# An antibody Fv against a Microbulbifer DUF7673 protein

The starting design was an antibody Fv that sat against a largely helical patch of its target, a DUF7673 family protein from Microbulbifer. All structures and outcomes here were computed, and none was tested experimentally.

Target: MSSFSPIQSVDTLLTVANGYSGASAIAAQVLLSAWNSNDFTVPVAELALLDGDNDQHALNLITDKDPQNVIAHGEKKFRTLCVEWSHLETQRKGTV

Starting design: VH: EVQLVESGGGLVQPGGSLRLSCAASGFSFRHFVMHWVRQAPGKGLEWVASIFRLISETSYADSVKGRFTISADTSKNTAYLQMNSLRAEDTAVYYCARQTYPGLQYWGQGTLVTVSS VL: DIQMTQSPSSLSASVGDRVTITCRASQSVDIRVAWYQQKPGKAPKLLIYSASHLHSGVPSRFSGSRSGTDFTLTISSLQPEDFATYYCQQYEDFTFTFGQGTKVEIK

Modelled complex:
């Protein structure tokens, strides 16, 4: 079990999302689904594609019982991420 | 296929109003940032306004704040630009564009707005 | 609004030349700058996003770089199809301002 705080996990995954790799799309979806679960999802099997401790950071966010601190910490960054990555949801779901 | 069709342009006197429409097909507006960008004849591109329904965000260039209003009707898959208090310098071809990943990849054909006496 | 000051406004160059176009943001935009190419009568085409990442299908002779608030588009060896007008665009804070454009002309 990871000892990471939710705040550490947000910051780490934001770095991954800004890396423009295959893992970046997954990290972006984890972050956006934690911030706005009504509009974003992430396939659970894709979490296994995250390297290093990043899959543990993703699980840390997904299981966070009190997301208020995460939302407040990352609010501006999540809105920026949303602008840049909102397309991912339509690609994954095949939504027109 | 993704298509954007602008309409509503025309000749209008200074101080007048027009409403432009951008009818979209092939995608749903909610998950995409939609933009109005204008280009005066022989001039460069100028961003005008943007809307993102997913997070209820709108923004405007300083040159049009207070005069122009961007909106969208998701049931009609159509974006609008309400232009009030029009000035000669608003004369341009107005494009709507869809952002896909950080970039404007899909553009309409444009609609000409001419503001003159 | 964040201003994007693009220079030069025009330049003349020959096929094979190295061409450099710059934009300066009036405040920090992090890496959130895109570059577009526009030919007469056509919609702009995205070349570069996030300051330095080539959009899919863009030839490798195009590159972008950042130094603080200064952004550069470079064409390493100009080709006949590259004569066009180029624009930078910032997309920080849900604003999307363009530079004034640079027309690249023959000779």
């Amino acid at each position: 079990m990871s000892s990471f705080s939710p705040i550490q996990s947000v910051d780490t995954l934001l770095t991954v999302a800004n890396g423009y790799s295959g893992a970046s799309a997954i990290a972006a979806q984890v972050l956006l689904s934690a911030w706005n679960s009504n509009d974003f999802t992430v396939p659970v099997a894709e979490l296994a594609l995250l390297d290093g401790d990043n899959d543990q950071h993703a699980l840390n966010l997904i299981t966070d019982k009190d997301p208020q601190n995460v939302i407040a910490h990352g609010e501006k960054k999540f809105r920026t991420l949303c602008v840049e990555w909102s397309h991912l949801e339509t690609q994954r779901k095949g939504t027109v | 296929e993704v298509q954007l069709v602008e309409s509503g342009g025309g000749l209008v006197q200074p101080g007048g109003s027009l409403r432009l429409s951008c009818a979209a097909s092939g995608f749903s507006f909610r998950h995409f940032v939609m933009h109005w960008v204008r280009q005066a004849p022989g001039k460069g591109l100028e961003w005008v306004a943007s809307i993102f329904r997913l997070i209820s965000e709108t923004s405007y260039a300083d040159s049009v704040k207070g005069r122009f209003t961007i909106s969208a009707d998701t049931s009609k898959n159509t974006a609008y630009l309400q232009m009030n208090s029009l000035r000669a310098e608003d004369t341009a071809v107005y494009y709507c564009a869809r952002q896909t990943y950080p970039g404007l990849q899909y553009w309409g054909q444009g609609t000409l707005v001419t503001v003159s006496s | 609004d964040i201003q994007m000051t693009q220079s030069p406004s025009s330049l003349s160059a020959s096929v094979g030349d190295r061409v450099t176009i710059t934009c300066r943001a009036s405040q920090s935009v992090d890496i959130r700058v895109a570059w577009y190419q526009q030919k007469p009568g056509k919609a702009p085409k995205l070349l570069i996003y996030s300051a330095s990442h080539l959009h899919s299908g863009v030839p490798s002779r195009f590159s972008g770089s950042r130094s603080g608030t200064d952004f550069t588009l470079t064409i390493s060896s100009l080709q006949p199809e590259d004569f066009a007008t180029y624009y930078c665009q910032q997309y920080e804070d849900f604003t999307f301002t363009f530079g004034q454009g640079t027309k690249v002309e023959i000779k």

With each chain numbered sequentially, the heavy-chain loops lay along the target from R79 to T90 and reached across to W35, D39 and F40. The light chain touched target Y20 and V83 and formed salt bridges with K76 and E84.

## Aromatic contacts across the site

The first variant combined heavy-chain F32Y with light-chain H53N and F94A. Heavy-chain F32 had rested against target H87 and T90, light-chain H53 against target Y20, and light-chain F94 against target V83. Predicted affinity fell. No reliable pose emerged, so the cause was unclear.

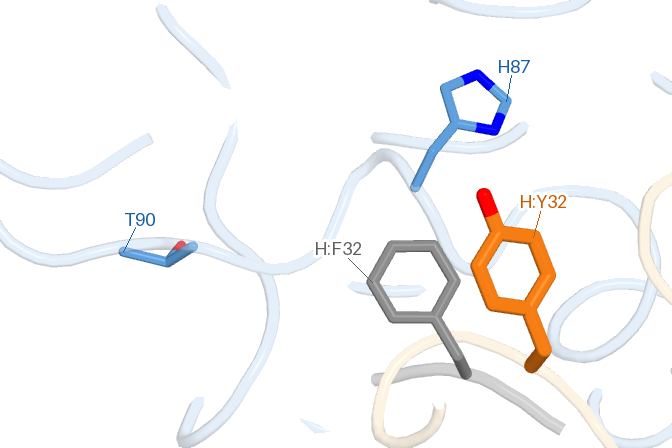
Heavy-chain F32Y beside target H87 and T90, with the old side chain gray, the new one orange and target residues blue. These views use one predicted model apiece and draw its polar contacts as dashes; the text counts only contacts that most of the models share.

Next came heavy-chain F52Y and P102A with light-chain I31V. Heavy-chain F52 had covered target C82, V83 and S86, heavy-chain P102 had no steady partner, and light-chain I31 grazed target Y20. This was also a predicted loss, without a dependable pose to explain it. The starting design remained the running best.

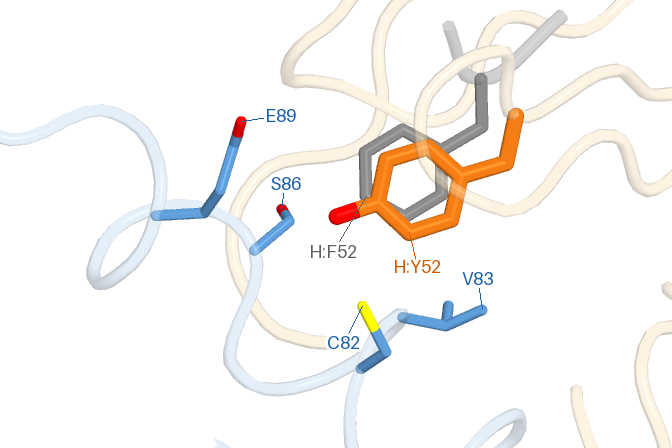
Heavy-chain F52Y with target C82, V83, S86 and E89.

## CDR-H3 and the region around target E84

Heavy-chain I55L, Y101K and P102R were tried together. Of the old residues, I55 had contacted target W35, R79 and C82, Y101 had leaned on target W85, and P102 had no lasting contact. Predicted affinity rose, making this the running best.

Heavy-chain K101 formed a salt bridge with target E84, hydrogen-bonded to the target backbone at A17, N18 and G19, and lay against Y20, E84 and W85. Lysine probably suited the site because its flexible chain could bring a positive charge to both an acid and the carbonyls at a helix end. Heavy-chain L55 kept target W35 and C82, while heavy-chain R102 only brushed target Y20. This variant alone could not apportion the credit.

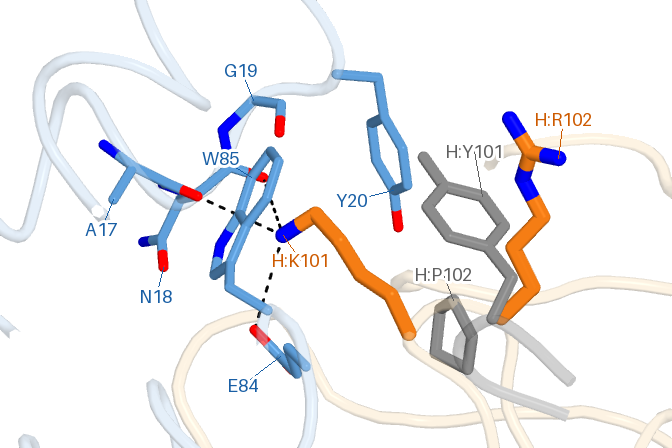
Heavy-chain Y101K and P102R with target A17 to Y20, E84 and W85.

Heavy-chain K101Y then restored tyrosine in place of the lysine that linked target E84 to the A17 to G19 backbone. Predicted affinity fell sharply, and the Fv could not be placed with confidence. This isolated the lysine's importance, probably because tyrosine offered neither its charge nor its several hydrogen-bond donors.

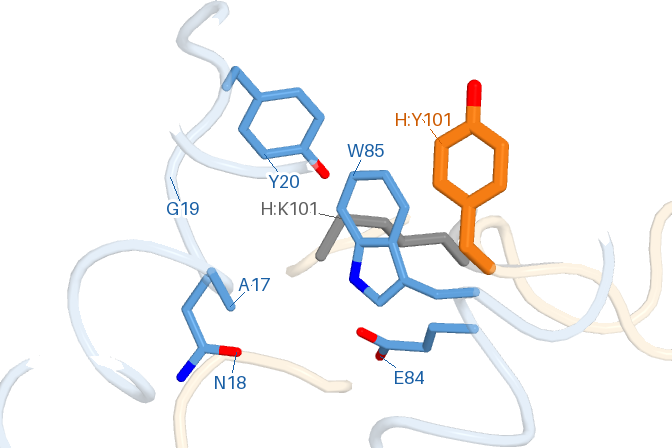
Heavy-chain K101Y with target A17 to Y20, E84 and W85.

Heavy-chain K101L and R102Y replaced the same lysine and the arginine that skimmed target Y20. The pair was far inferior by the score and gave no trustworthy pose. Leucine's hydrocarbon apparently could not stand in for an amine, though the second substitution may have contributed.

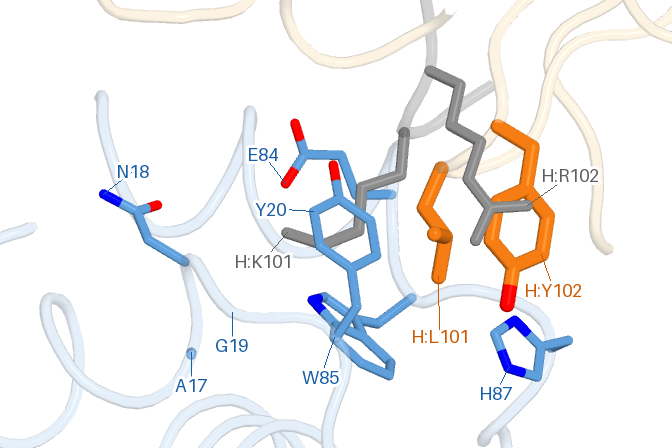
Heavy-chain K101L and R102Y near target A17 to Y20, E84 and W85.

## CDR-H1, CDR-H2 and the surface near target C82

Heavy-chain H31N and F52Y changed a histidine that had hydrogen-bonded to target S86 and E89 and a phenylalanine lying over target C82, V83 and S86. Predicted affinity was about level, and neither was carried forward. The asparagine kept those bonds and added one to the target S86 backbone, while the tyrosine bonded to target S86 and the C82 backbone. The new bonds may only have repaid the cost of removing polar groups from water.

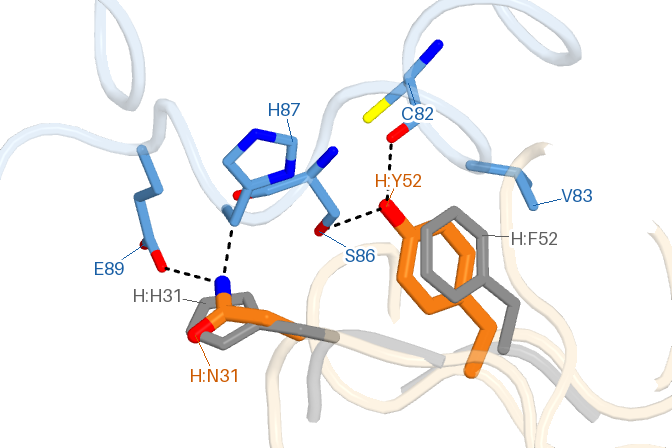
Heavy-chain H31N and F52Y with target C82, V83, S86 and E89.

Heavy-chain L54F was paired with light-chain F94K. The leucine by then touched target S86 and E89, and the light-chain phenylalanine touched target V83. A predicted gain brought both into the running best. Heavy-chain F54 kept the leucine's partners and added target D39, F40 and C82, whereas light-chain K94 left target V83 and scarcely reached R79. The larger ring plausibly filled the space between target segments better, but neither substitution was tested alone.

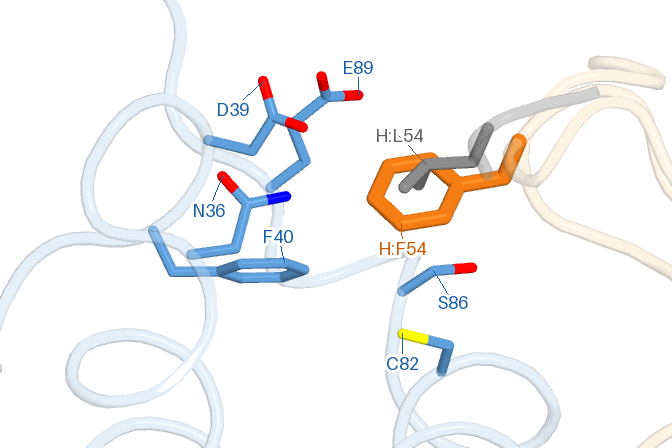
Heavy-chain L54F among target D39, F40, C82, S86 and E89.

## The light-chain side and neighboring loops

Heavy-chain K101Y was next combined with light-chain H53N. Both old residues had contacted target Y20, and the lysine also held target E84 and the A17 to G19 backbone. A large predicted loss followed, with no credible pose. Losing the lysine could have been enough to explain it.

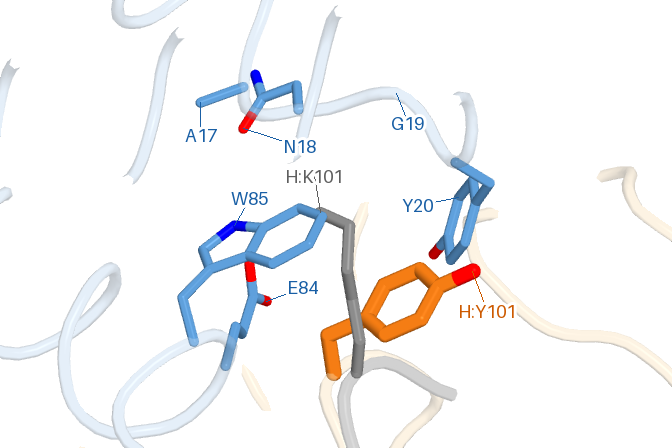
Heavy-chain K101Y beside target A17 to Y20, E84 and W85.

Light-chain E92D shortened a glutamate that had only grazed target K77. It proved superior by the score and became the running best. The aspartate formed a salt bridge with target K76, suggesting that the shorter side chain positioned the same charge better. Elsewhere, heavy-chain F54 exchanged target D39 and E89 for W35, and light-chain S50 lost its hydrogen bond to target Y20, so the effect may not have been purely local.

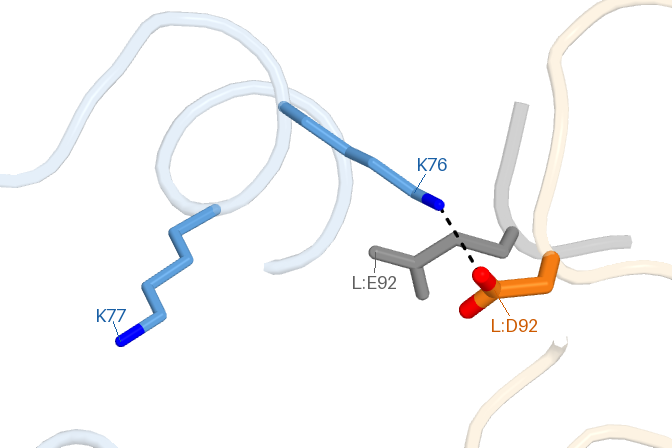
Light-chain E92D with target K76 and K77.

## The heavy-chain face and its surroundings

Heavy-chain H31Y, F54A and Q99W came together. The histidine had met target S86, H87 and E89, the phenylalanine had covered target W35, F40, C82 and S86, and the glutamine had brushed target V83. Predicted affinity dropped steeply. With no reliable pose, lost packing from the alanine could not be separated from crowding by the larger rings.

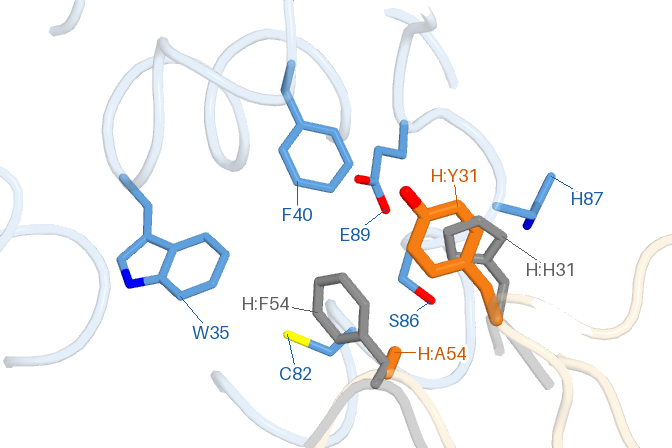
Heavy-chain H31Y and F54A with target W35, F40, C82, S86, H87 and E89.

Heavy-chain R30K, E57Q and K101S altered residues that had formed salt bridges with target E89, R79 and E84, respectively. The variant was far inferior by the score, and its placement was uncertain. Glutamine and serine lacked the original charges, and serine was probably too short to reach the lysine's partners.

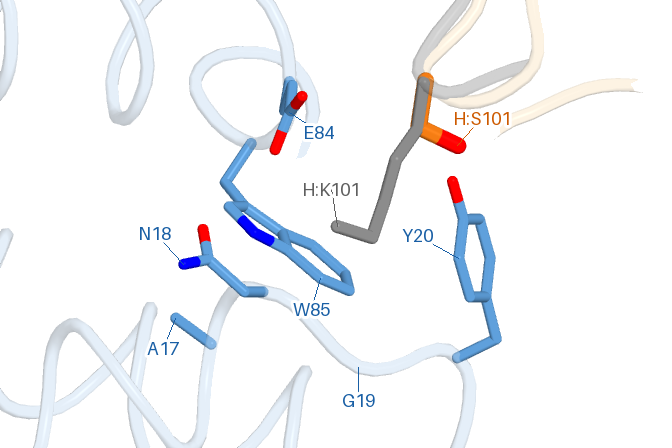
Heavy-chain K101S with target A17 to Y20, E84 and W85.

Heavy-chain K101T accompanied light-chain Y49W and K94R. The heavy-chain lysine had bridged target E84 and the A17 to G19 backbone, the framework tyrosine had rested on target Y20, and the light-chain lysine had skimmed target R79. The predicted loss was large. Threonine retained only packing against target E84, tryptophan still met target Y20, and arginine pressed against the like-charged target R79. Both lost polar bonds and charge repulsion were plausible causes.

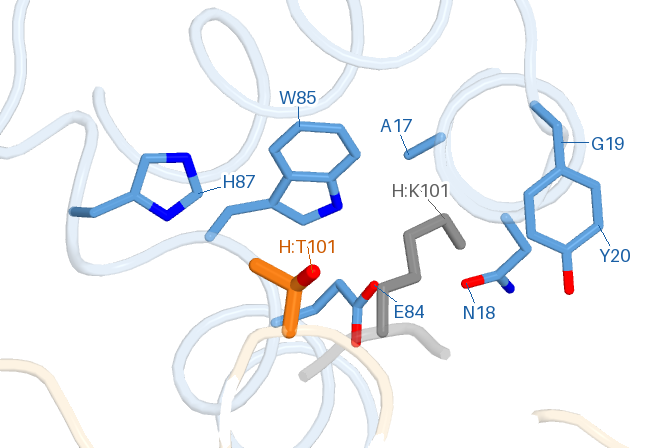
Heavy-chain K101T with target A17 to Y20, E84 and W85.

## Both chains along the target helix

Heavy-chain L55D and light-chain S50N replaced a leucine lying against target R79 and C82 and a serine against target Y20. Predicted affinity fell a long way, leaving no dependable pose. Despite the nearby arginine, an acid may have been costly at a packing position, although the asparagine could also have been responsible.

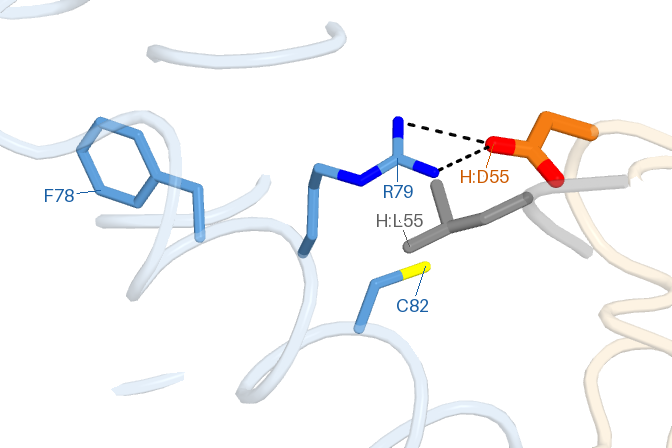
Heavy-chain L55D with target F78, R79 and C82.

Another variant carried heavy-chain V33A and K101Y with light-chain K94E. The valine had touched target V83, heavy-chain K101 had held its network around target E84, and light-chain K94 had just reached target R79. The result was a large predicted loss without a reliable pose. The tyrosine substitution, already harmful alone, obscured any effect of the others.

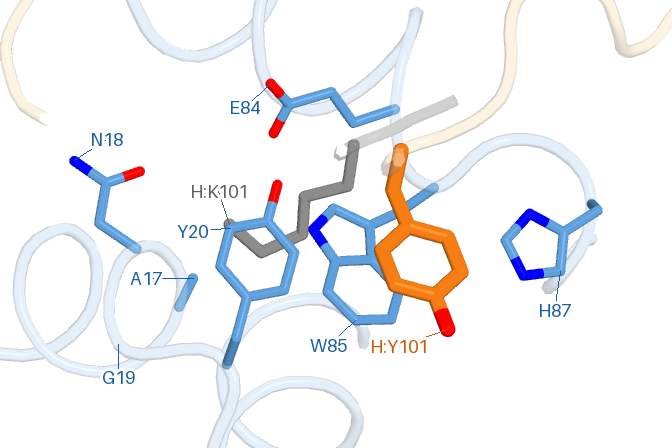
Heavy-chain K101Y near target A17 to Y20, E84, W85 and H87.

Heavy-chain F52V and Q99L were joined by light-chain D92Q. The phenylalanine had covered target C82 and V83, the glutamine had grazed V83, and the aspartate had paired with target K76. This was far inferior by the score and could not be placed confidently. Removing a ring and a charge probably weakened separate parts of the interface.

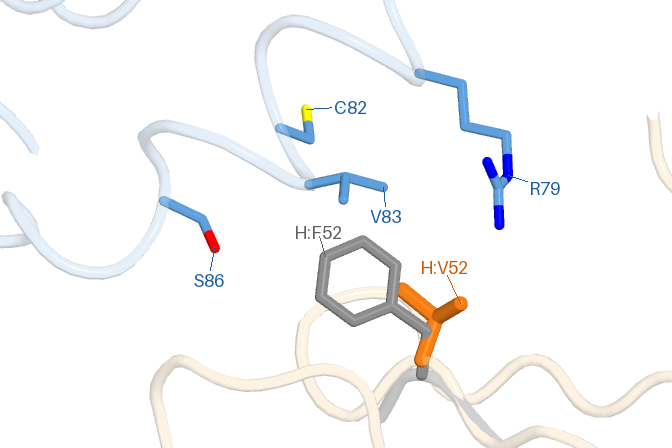
Heavy-chain F52V with target R79, C82, V83 and S86.

Heavy-chain L55I was combined with light-chain R32K. The leucine had contacted target R79 and C82, and the arginine had linked target N18 and E84. Predicted affinity fell sharply. Isoleucine lost target C82 and hardly reached R79, while lysine kept the salt bridge to target E84 but lost the N18 hydrogen bond. Side-chain shape seemed to matter even with charge and hydrophobicity preserved, though the two effects were not separated.

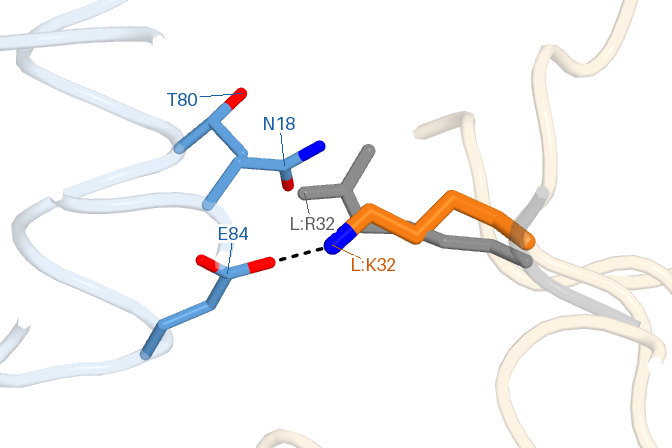
Light-chain R32K with target N18, T80 and E84.

## The whole interface

The overall best was the variant that introduced light-chain E92D, which also carried light-chain F94K and heavy-chain L54F, I55L, Y101K and P102R. Its predicted affinity was far above the start's, with moderate confidence in the modelled interface.

Final design: VH: EVQLVESGGGLVQPGGSLRLSCAASGFSFRHFVMHWVRQAPGKGLEWVASIFRFLSETSYADSVKGRFTISADTSKNTAYLQMNSLRAEDTAVYYCARQTKRGLQYWGQGTLVTVSS VL: DIQMTQSPSSLSASVGDRVTITCRASQSVDIRVAWYQQKPGKAPKLLIYSASHLHSGVPSRFSGSRSGTDFTLTISSLQPEDFATYYCQQYDDKTFTFGQGTKVEIK

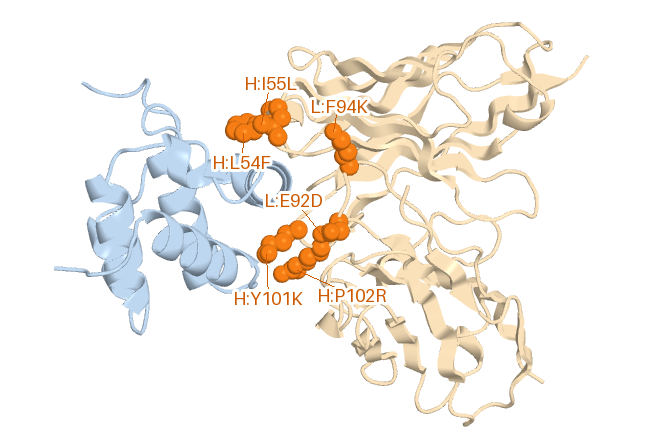
The final complex, with the target pale blue, the binder pale orange and side chains that differ from the start as orange spheres.

The predictions most clearly favored lysine at heavy-chain 101, reaching target E84 and the A17 to G19 backbone, and a short acid at light-chain 92, facing target K76. Combined substitutions gave weaker support for aromatic rings at heavy-chain 52 and 54 and leucine at 55, all around target C82, and for arginine at light-chain 32. The best design also kept heavy-chain R30 and E57 opposite target E89 and R79.

The predictions argued against replacing heavy-chain K101, since every variant with tyrosine, leucine, serine or threonine in its place fared far worse. More tentatively, they disfavored small side chains at heavy-chain 52 and 54, aspartate or isoleucine at heavy-chain 55, and arginine at light-chain 94 beside target R79.